# Mutating a minibinder against a bacterial HicB antitoxin

The target was a bacterial HicB family antitoxin from a type II toxin-antitoxin system.

Target sequence: MILDIIVKKTDDGFTAEIPSLKGCESWAHDEETVLDKILEIASFYLKIDTLKKLKLDKARVSKNKSVYKLVVEKEFL

Starting binder sequence: QQQQQQQQQQQLQQLIKKAEAALAAMIEAKEEAAKTGDTGKETREKIYKLLEEVLKILREIRKVREELA

Co-folded model of the target and the binder:
């Protein structure tokens, strides 16, 4: 399963959101922290007990916007 | 010892319900802002405070899960 994370630079920091997960967004002063926060929230939405099952791929970068792909590994059993 | 694990599992369930309620409150605040077109600074700060409450609870859940492991 692959979800989009949209990171935007703002006047006082960064916002992150996952549009496919209603209300899943975060804010922080730096990009690494906002990504950490959005992963914590996403793991709760997805009912995943460890962040190790989540992987990020940086897919698109512009001046004030970065798009990451959140890769969620699933086991078939 | 089993009594301690049972109390920690009850604490975990209470924290999960608290996180669900906090997240629902944040979502409702965002939906109300969108419905009224309110993009003001005060509304954004309210939503950010609700977000920080969600994160605080999620970190408590992680701590309890580590103690049970």
């Amino acid at each position: 399963m692959i979800l989009d994370i949209i990171v935007k630079k703002t006047d006082d920091g960064f916002t992150a959101e996952i549009p496919s997960l209603k209300g899943c967004e975060s804010w922080a002063h730096d990009e690494e922290t906002v990504l950490d926060k959005i992963l914590e929230i996403a793991s709760f939405y997805l009912k995943i007990d460890t962040l190790k099952k989540l992987k990020l791929d940086k897919a698109r970068v512009s001046k004030n916007k970065s798009v990451y792909k959140l890769v969620v590994e699933k086991e078939f059993l | 010892q089993q009594q301690q694990q049972q109390q920690q599992q009850q604490q975990l369930q209470q924290l999960i319900k608290k996180a669900e309620a906090a997240l629902a409150a944040m979502i409702e605040a965002k939906e109300e802002a969108a419905k009224t077109g309110d993009t003001g600074k005060e509304t954004r700060e309210k939503i950010y405070k609700l977000l920080e409450e969600v994160l605080k609870i999620l970190r408590e859940i992680r701590k309890v899960r580590e103690e049970l492991a």

All structures and binding outcomes here were predicted by computation, and none was measured.

## M26H

We began with the starting binder as our baseline, the best design so far. On its first helix, M26 only grazed the target's G23. The predicted effect of M26H was positive, and this mutant became the baseline. Histidine lay against the target's E25 and hydrogen-bonded to it, probably giving an underused position a polar partner.

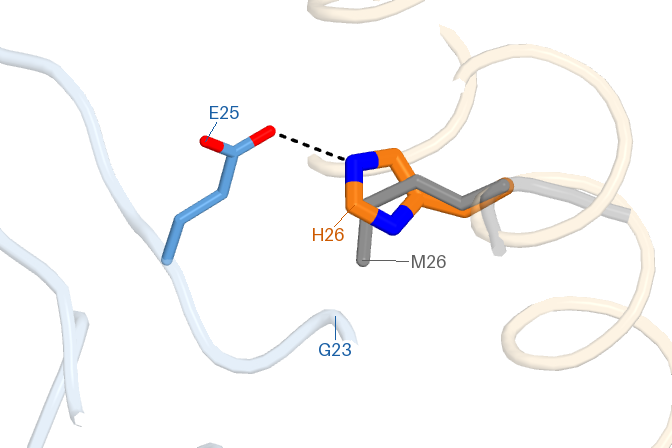
M26H near the target's G23 and E25, with the old side chain gray, the new one orange and target residues blue. Here and below, any dashes link polar atoms that lie close in one sampled model; a bond that most other predictions lack is treated as absent in the text.

## L23I

On the same helix, L23 rested against the target's aromatic pair, F44 and Y45. L23I had a large positive predicted effect and was carried forward.

Isoleucine kept both partners. Elsewhere, the binder's H26 gained contact with the target's G23, and its R44 and Y48 gained contacts with the target's D12, while binder L51 lost touch with I41. Branching closer to the backbone may have let the helices settle differently.

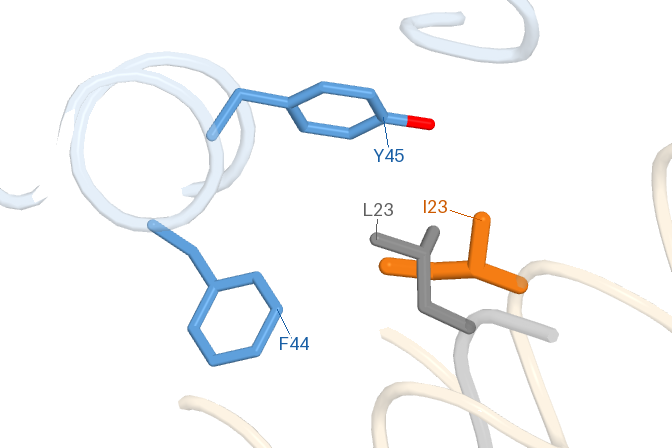
L23I beside the target's F44 and Y45.

## Y48R

On the binder's second helix, Y48 touched the target's W27 and D12, hydrogen-bonding to the latter. With Y48R, the predicted effect was neutral, so the baseline stood. Arginine still reached W27 and formed a salt bridge with D12, while the binder's R44 lost its own. One bridge may simply have replaced another.

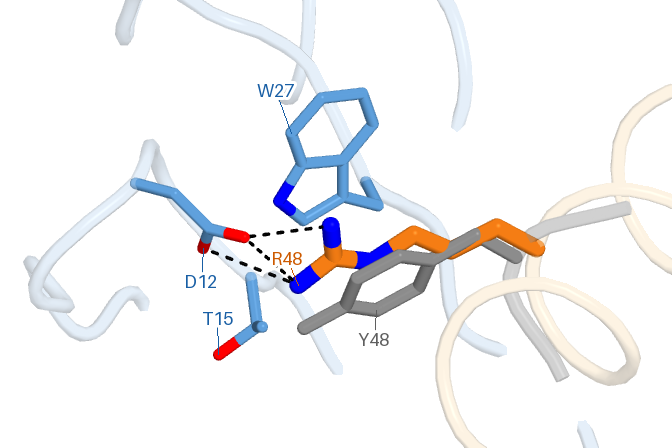
Y48R with the target's D12, T15 and W27.

## K30N

The binder's K30 lay along the target's E25 and formed a salt bridge with it. Shortening it through K30N had a strongly negative predicted effect, and we kept lysine. Asparagine managed a hydrogen bond to E25, apparently a poor substitute for a long, charged side chain. The binder's Y48 also lost its contacts with D12, and R44 no longer nestled against that residue.

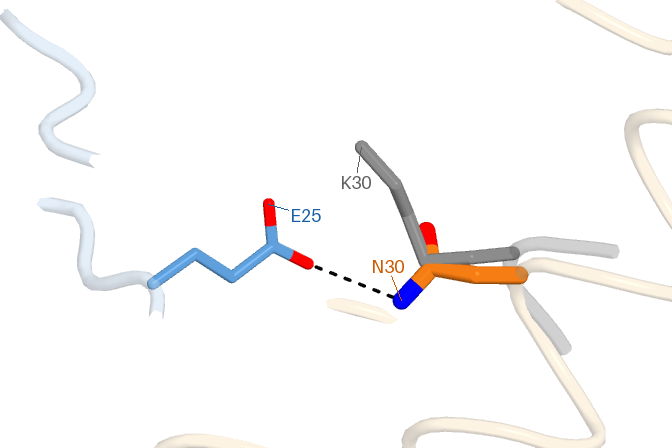
K30N opposite the target's E25.

## Y48V

Y48V replaced the binder's tyrosine that spanned the target's D12 and W27. The predicted effect was negative, and by a wide margin, so the mutant was dropped. Valine touched only W27, and the binder's R44 let go of D12 as well. Valine was probably too short for this site, and unlike arginine it offered D12 nothing in return.

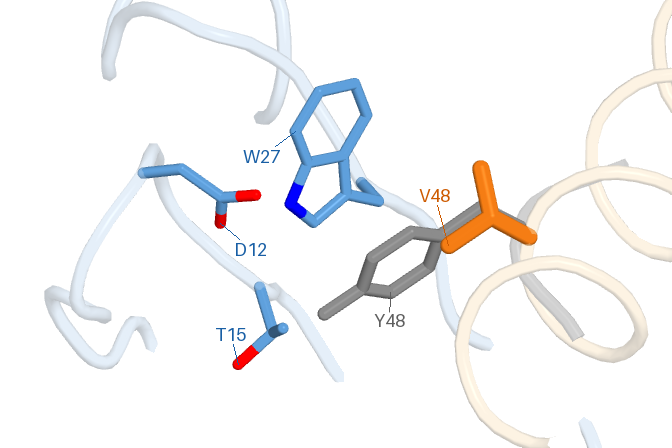
Y48V with the target's D12, T15 and W27.

## Q1S and L58V

This mutant combined Q1S, at a binder terminus with no stable target contact, and L58V, where leucine met the target's I41 and F44. Together they had a positive predicted effect, and both entered the baseline.

S1 stayed free. V58 kept F44 but left I41, which the binder's V54 now touched, and its R59 settled against the target's E40. A smaller residue at 58 may have allowed a closer fit, but neither mutation was tested alone.

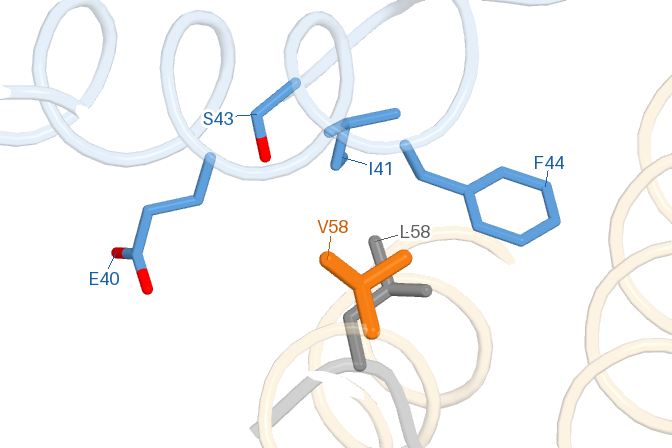
L58V among the target's E40, I41, S43 and F44.

## Y48H

Y48H put a different ring where the binder's tyrosine touched D12 and W27 and hydrogen-bonded to D12. The predicted effect was negligible, and tyrosine stayed. Histidine touched both target residues without making the hydrogen bond, suggesting that this bond was dispensable.

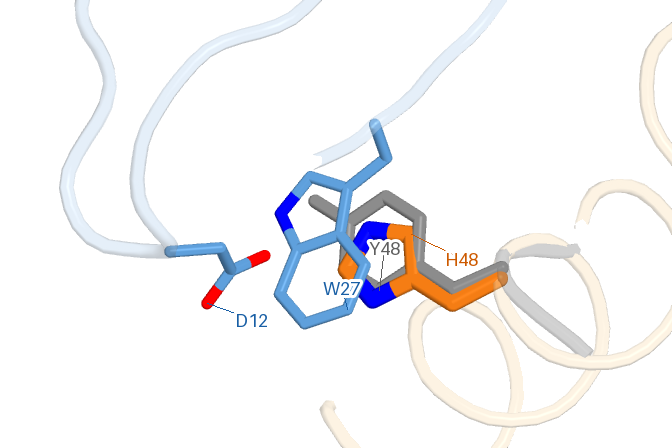
Y48H beside the target's D12 and W27.

## I16N

The binder's I16 leaned on the target's F44. For I16N the predicted effect was neutral, leaving the baseline unchanged. Asparagine only brushed the ring, so this hydrophobic contact seemed to contribute little, perhaps because other binder residues also covered F44.

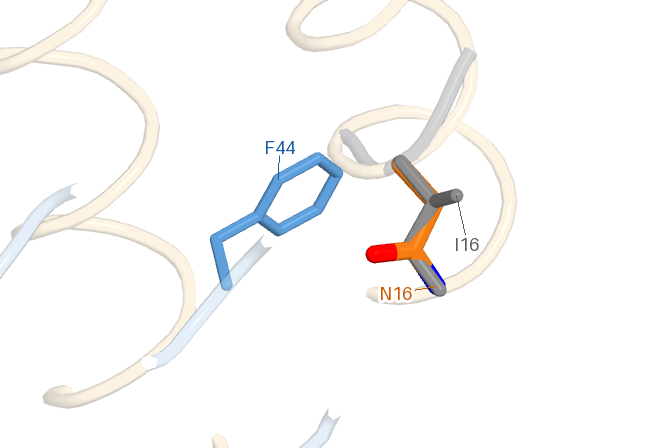
I16N near the target's F44.

## K30L and E52D

Here we changed two salt-bridging binder residues: K30L at the lysine paired with the target's E25, and E52D at the glutamate paired with K37. The combined predicted effect was negative, and neither was kept.

Leucine hardly reached E25, while the shorter aspartate left K37 and hydrogen-bonded to the target's W27. The binder's R44 also eased away from D12. Either broken bridge could have contributed.

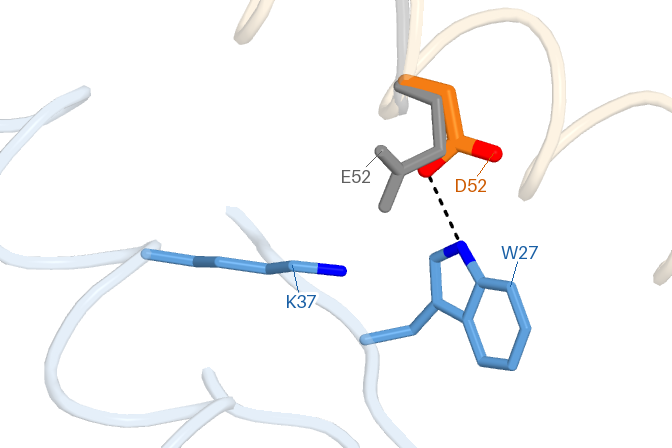
E52D with the target's W27 and K37.

## A69N

A69, at the binder's C-terminus, had no lasting contact with the target. A69N was neutral in its predicted effect and was not adopted. Asparagine found no partner either, which probably explained the indifference.

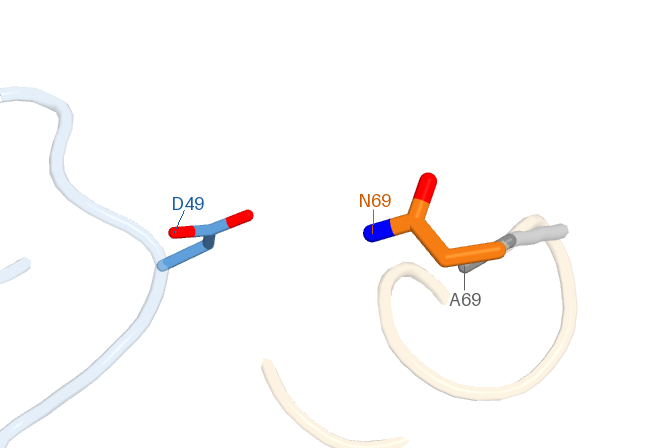
A69N with the target's D49.

## K30L and Y48H

This mutant paired K30L, at the binder's salt bridge to E25, with Y48H, at its contact with D12 and W27. The predicted effect came out negative, and the baseline held.

Leucine touched E25 but could not pair with its charge, and histidine retained both neighbours without the hydrogen bond. Since Y48H alone had been neutral, losing lysine was the likelier cause.

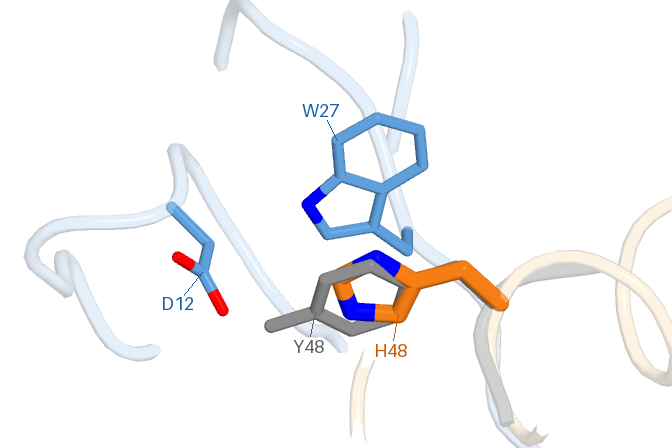
Y48H, from the double mutant, beside the target's D12 and W27.

## E20Y

In the baseline, the binder's E20 just skimmed the target's F44. E20Y had no appreciable predicted effect, so glutamate remained. Tyrosine did rest against F44, but extra aromatic contact on this side apparently added little.

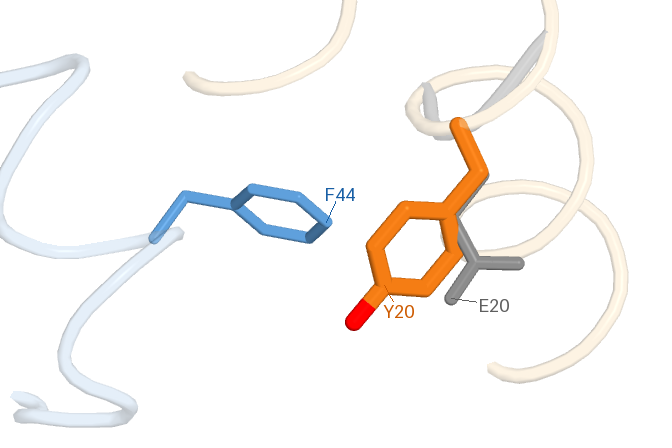
E20Y next to the target's F44.

## K30F

K30F placed an aromatic ring where the binder's lysine bridged to the target's E25. Its predicted effect was negative, and it was set aside. Phenylalanine scarcely touched E25. With polar, aliphatic and aromatic replacements all faring worse, the missing positive charge was the simplest shared explanation.

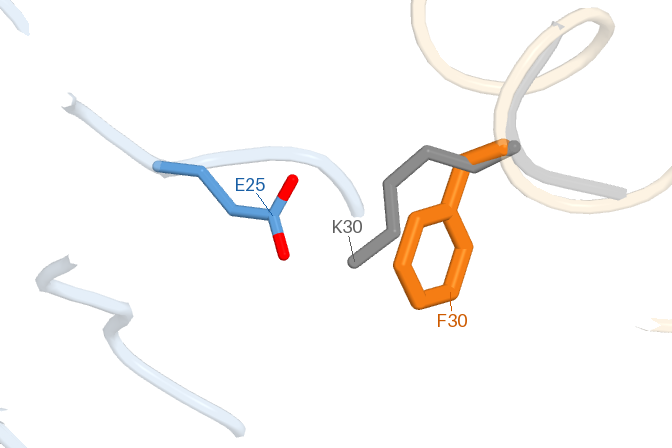
K30F opposite the target's E25.

## I27L and L51P

I27L changed the binder residue lying against the target's K22 and G23, while L51P changed the one against E25 and S26. The pair had a large negative predicted effect, and both were discarded.

L27 kept its partners, but P51 had no consistent contact. The binder's salt bridges from E31 to K22 and from R44 to D12 also disappeared. Proline tends to disrupt helices, making it the natural suspect, though the mutations were never separated.

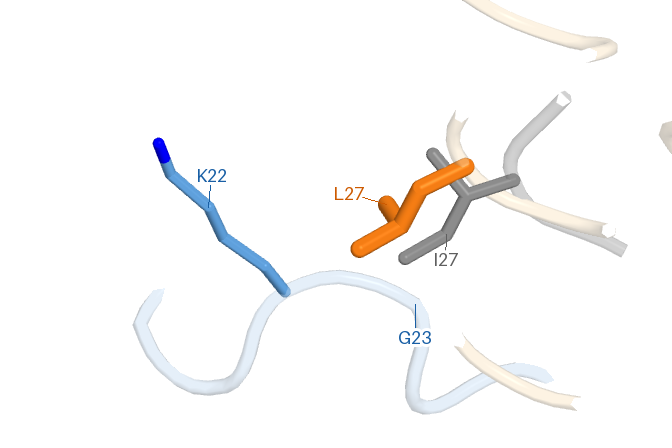
I27L beside the target's K22 and G23.

## K18E

K18 sat on the binder's first helix without a regular target partner. Reversing its charge with K18E gave a neutral predicted effect and no new baseline. Glutamate also made no stable contact, so charge here seemed unimportant to the interface.

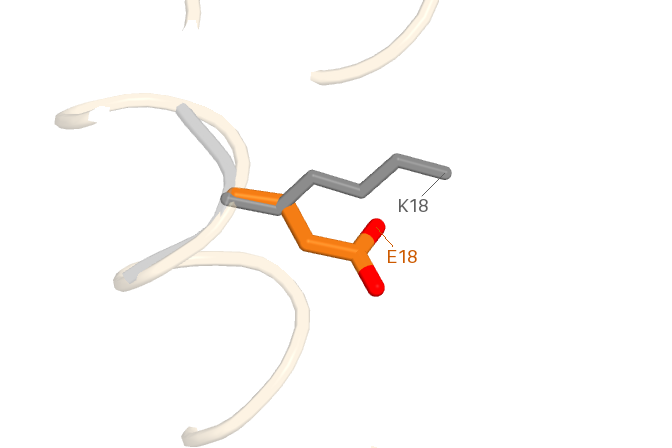
K18E, with no target residue close enough to be drawn.

## R65Y

Near the end of the binder's second helix, R65 lightly touched the target's I48. The predicted effect of R65Y was negligible, and arginine was retained. Tyrosine lay against the target's D49, and the binder's V58 regained I41, yet neither contact brought an evident benefit.

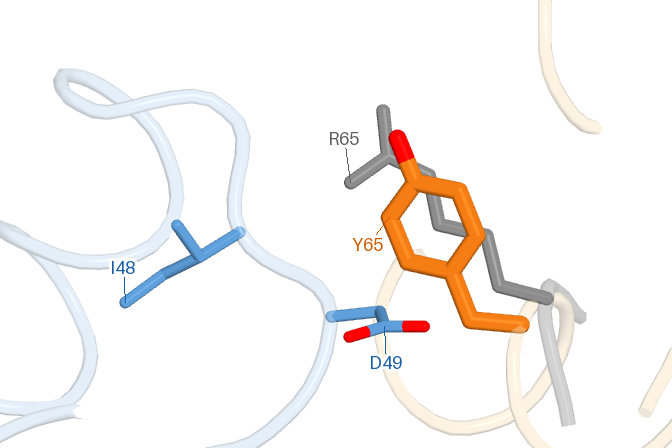
R65Y near the target's I48 and D49.

## V54M

The binder's V54 sat against the target's I41. Lengthening it with V54M was neutral in predicted effect, so we stayed with valine. Methionine kept that contact, and V58 also reached I41. The site appeared to accommodate either hydrophobic side chain.

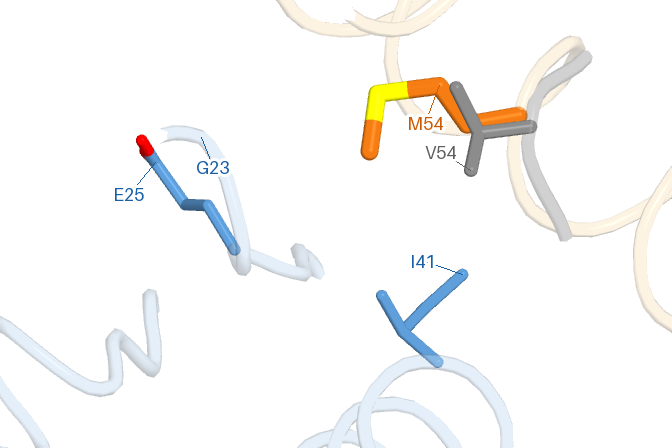
V54M with the target's G23, E25 and I41.

## E20Y and R62L

E20Y, at the binder's glancing contact with F44, was combined with R62L, where arginine lay against the target's E40 and formed a salt bridge. The overall predicted effect was neutral, and the baseline did not move.

Tyrosine met F44, leucine touched E40 without the bridge, and V58 reached I41. Perhaps the bridge was expendable because the binder's R59 also paired with E40.

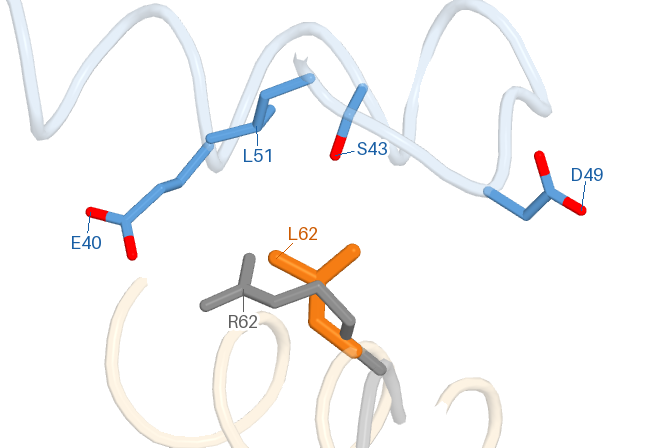
R62L, from the mutant with E20Y, among the target's E40, S43, D49 and L51.

## Y48H and R62L

Y48H altered the binder's contact with D12 and W27, and R62L altered its salt bridge to E40. The predicted effect amounted to no real change, and neither mutation was adopted.

Histidine now touched only W27, and leucine stayed against E40. The binder's V58 gained I41, and its R65 gained D49. Unless those gains masked a cost, neither the R62 bridge nor direct contact between position 48 and D12 seemed essential.

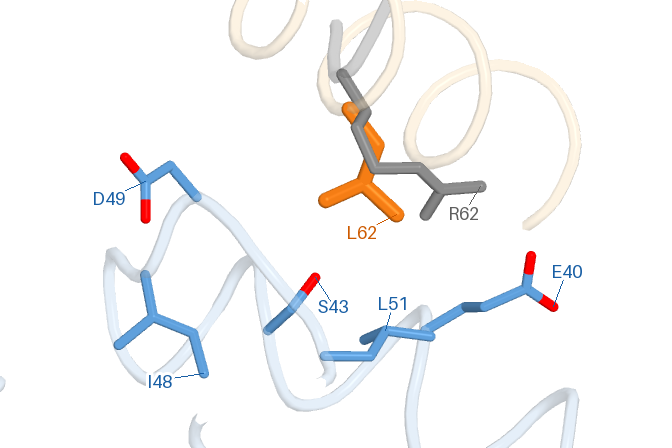
R62L, from the mutant with Y48H, among the target's E40, S43, I48, D49 and L51.

## The best design and what the target wanted

The best design carried Q1S, L23I, M26H and L58V. Together their predicted effect over the start was strongly positive, with a confidently modelled interface.

Final binder sequence: SQQQQQQQQQQLQQLIKKAEAAIAAHIEAKEEAAKTGDTGKETREKIYKLLEEVLKIVREIRKVREELA

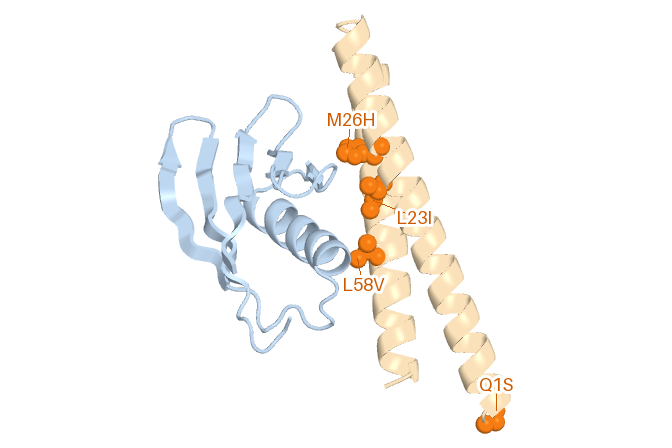
The final complex, with the target pale blue, the binder pale orange and side chains that differ from the start as orange spheres.

The predictions favored hydrophobic side chains over the target's I41, F44 and Y45. Isoleucine at binder position 23 gave the largest gain, and valine at 58 belonged to an improved double mutant. L55 and I61 also covered this patch but were never varied, while positions 16, 20 and 54 tolerated substitution without benefit.

At the target's E25, the predictions favored histidine at binder position 26 and, most consistently, lysine at 30. Against W27, position 48 accepted a ring or a long side chain: tyrosine, histidine or arginine. Salt bridges were unequal, since the one from R62 appeared dispensable, while the value of the E52 bridge remained unresolved.

What the predictions argued against was removing the charge at 30, shrinking 48 to valine and, less certainly, putting proline into the helix at 51.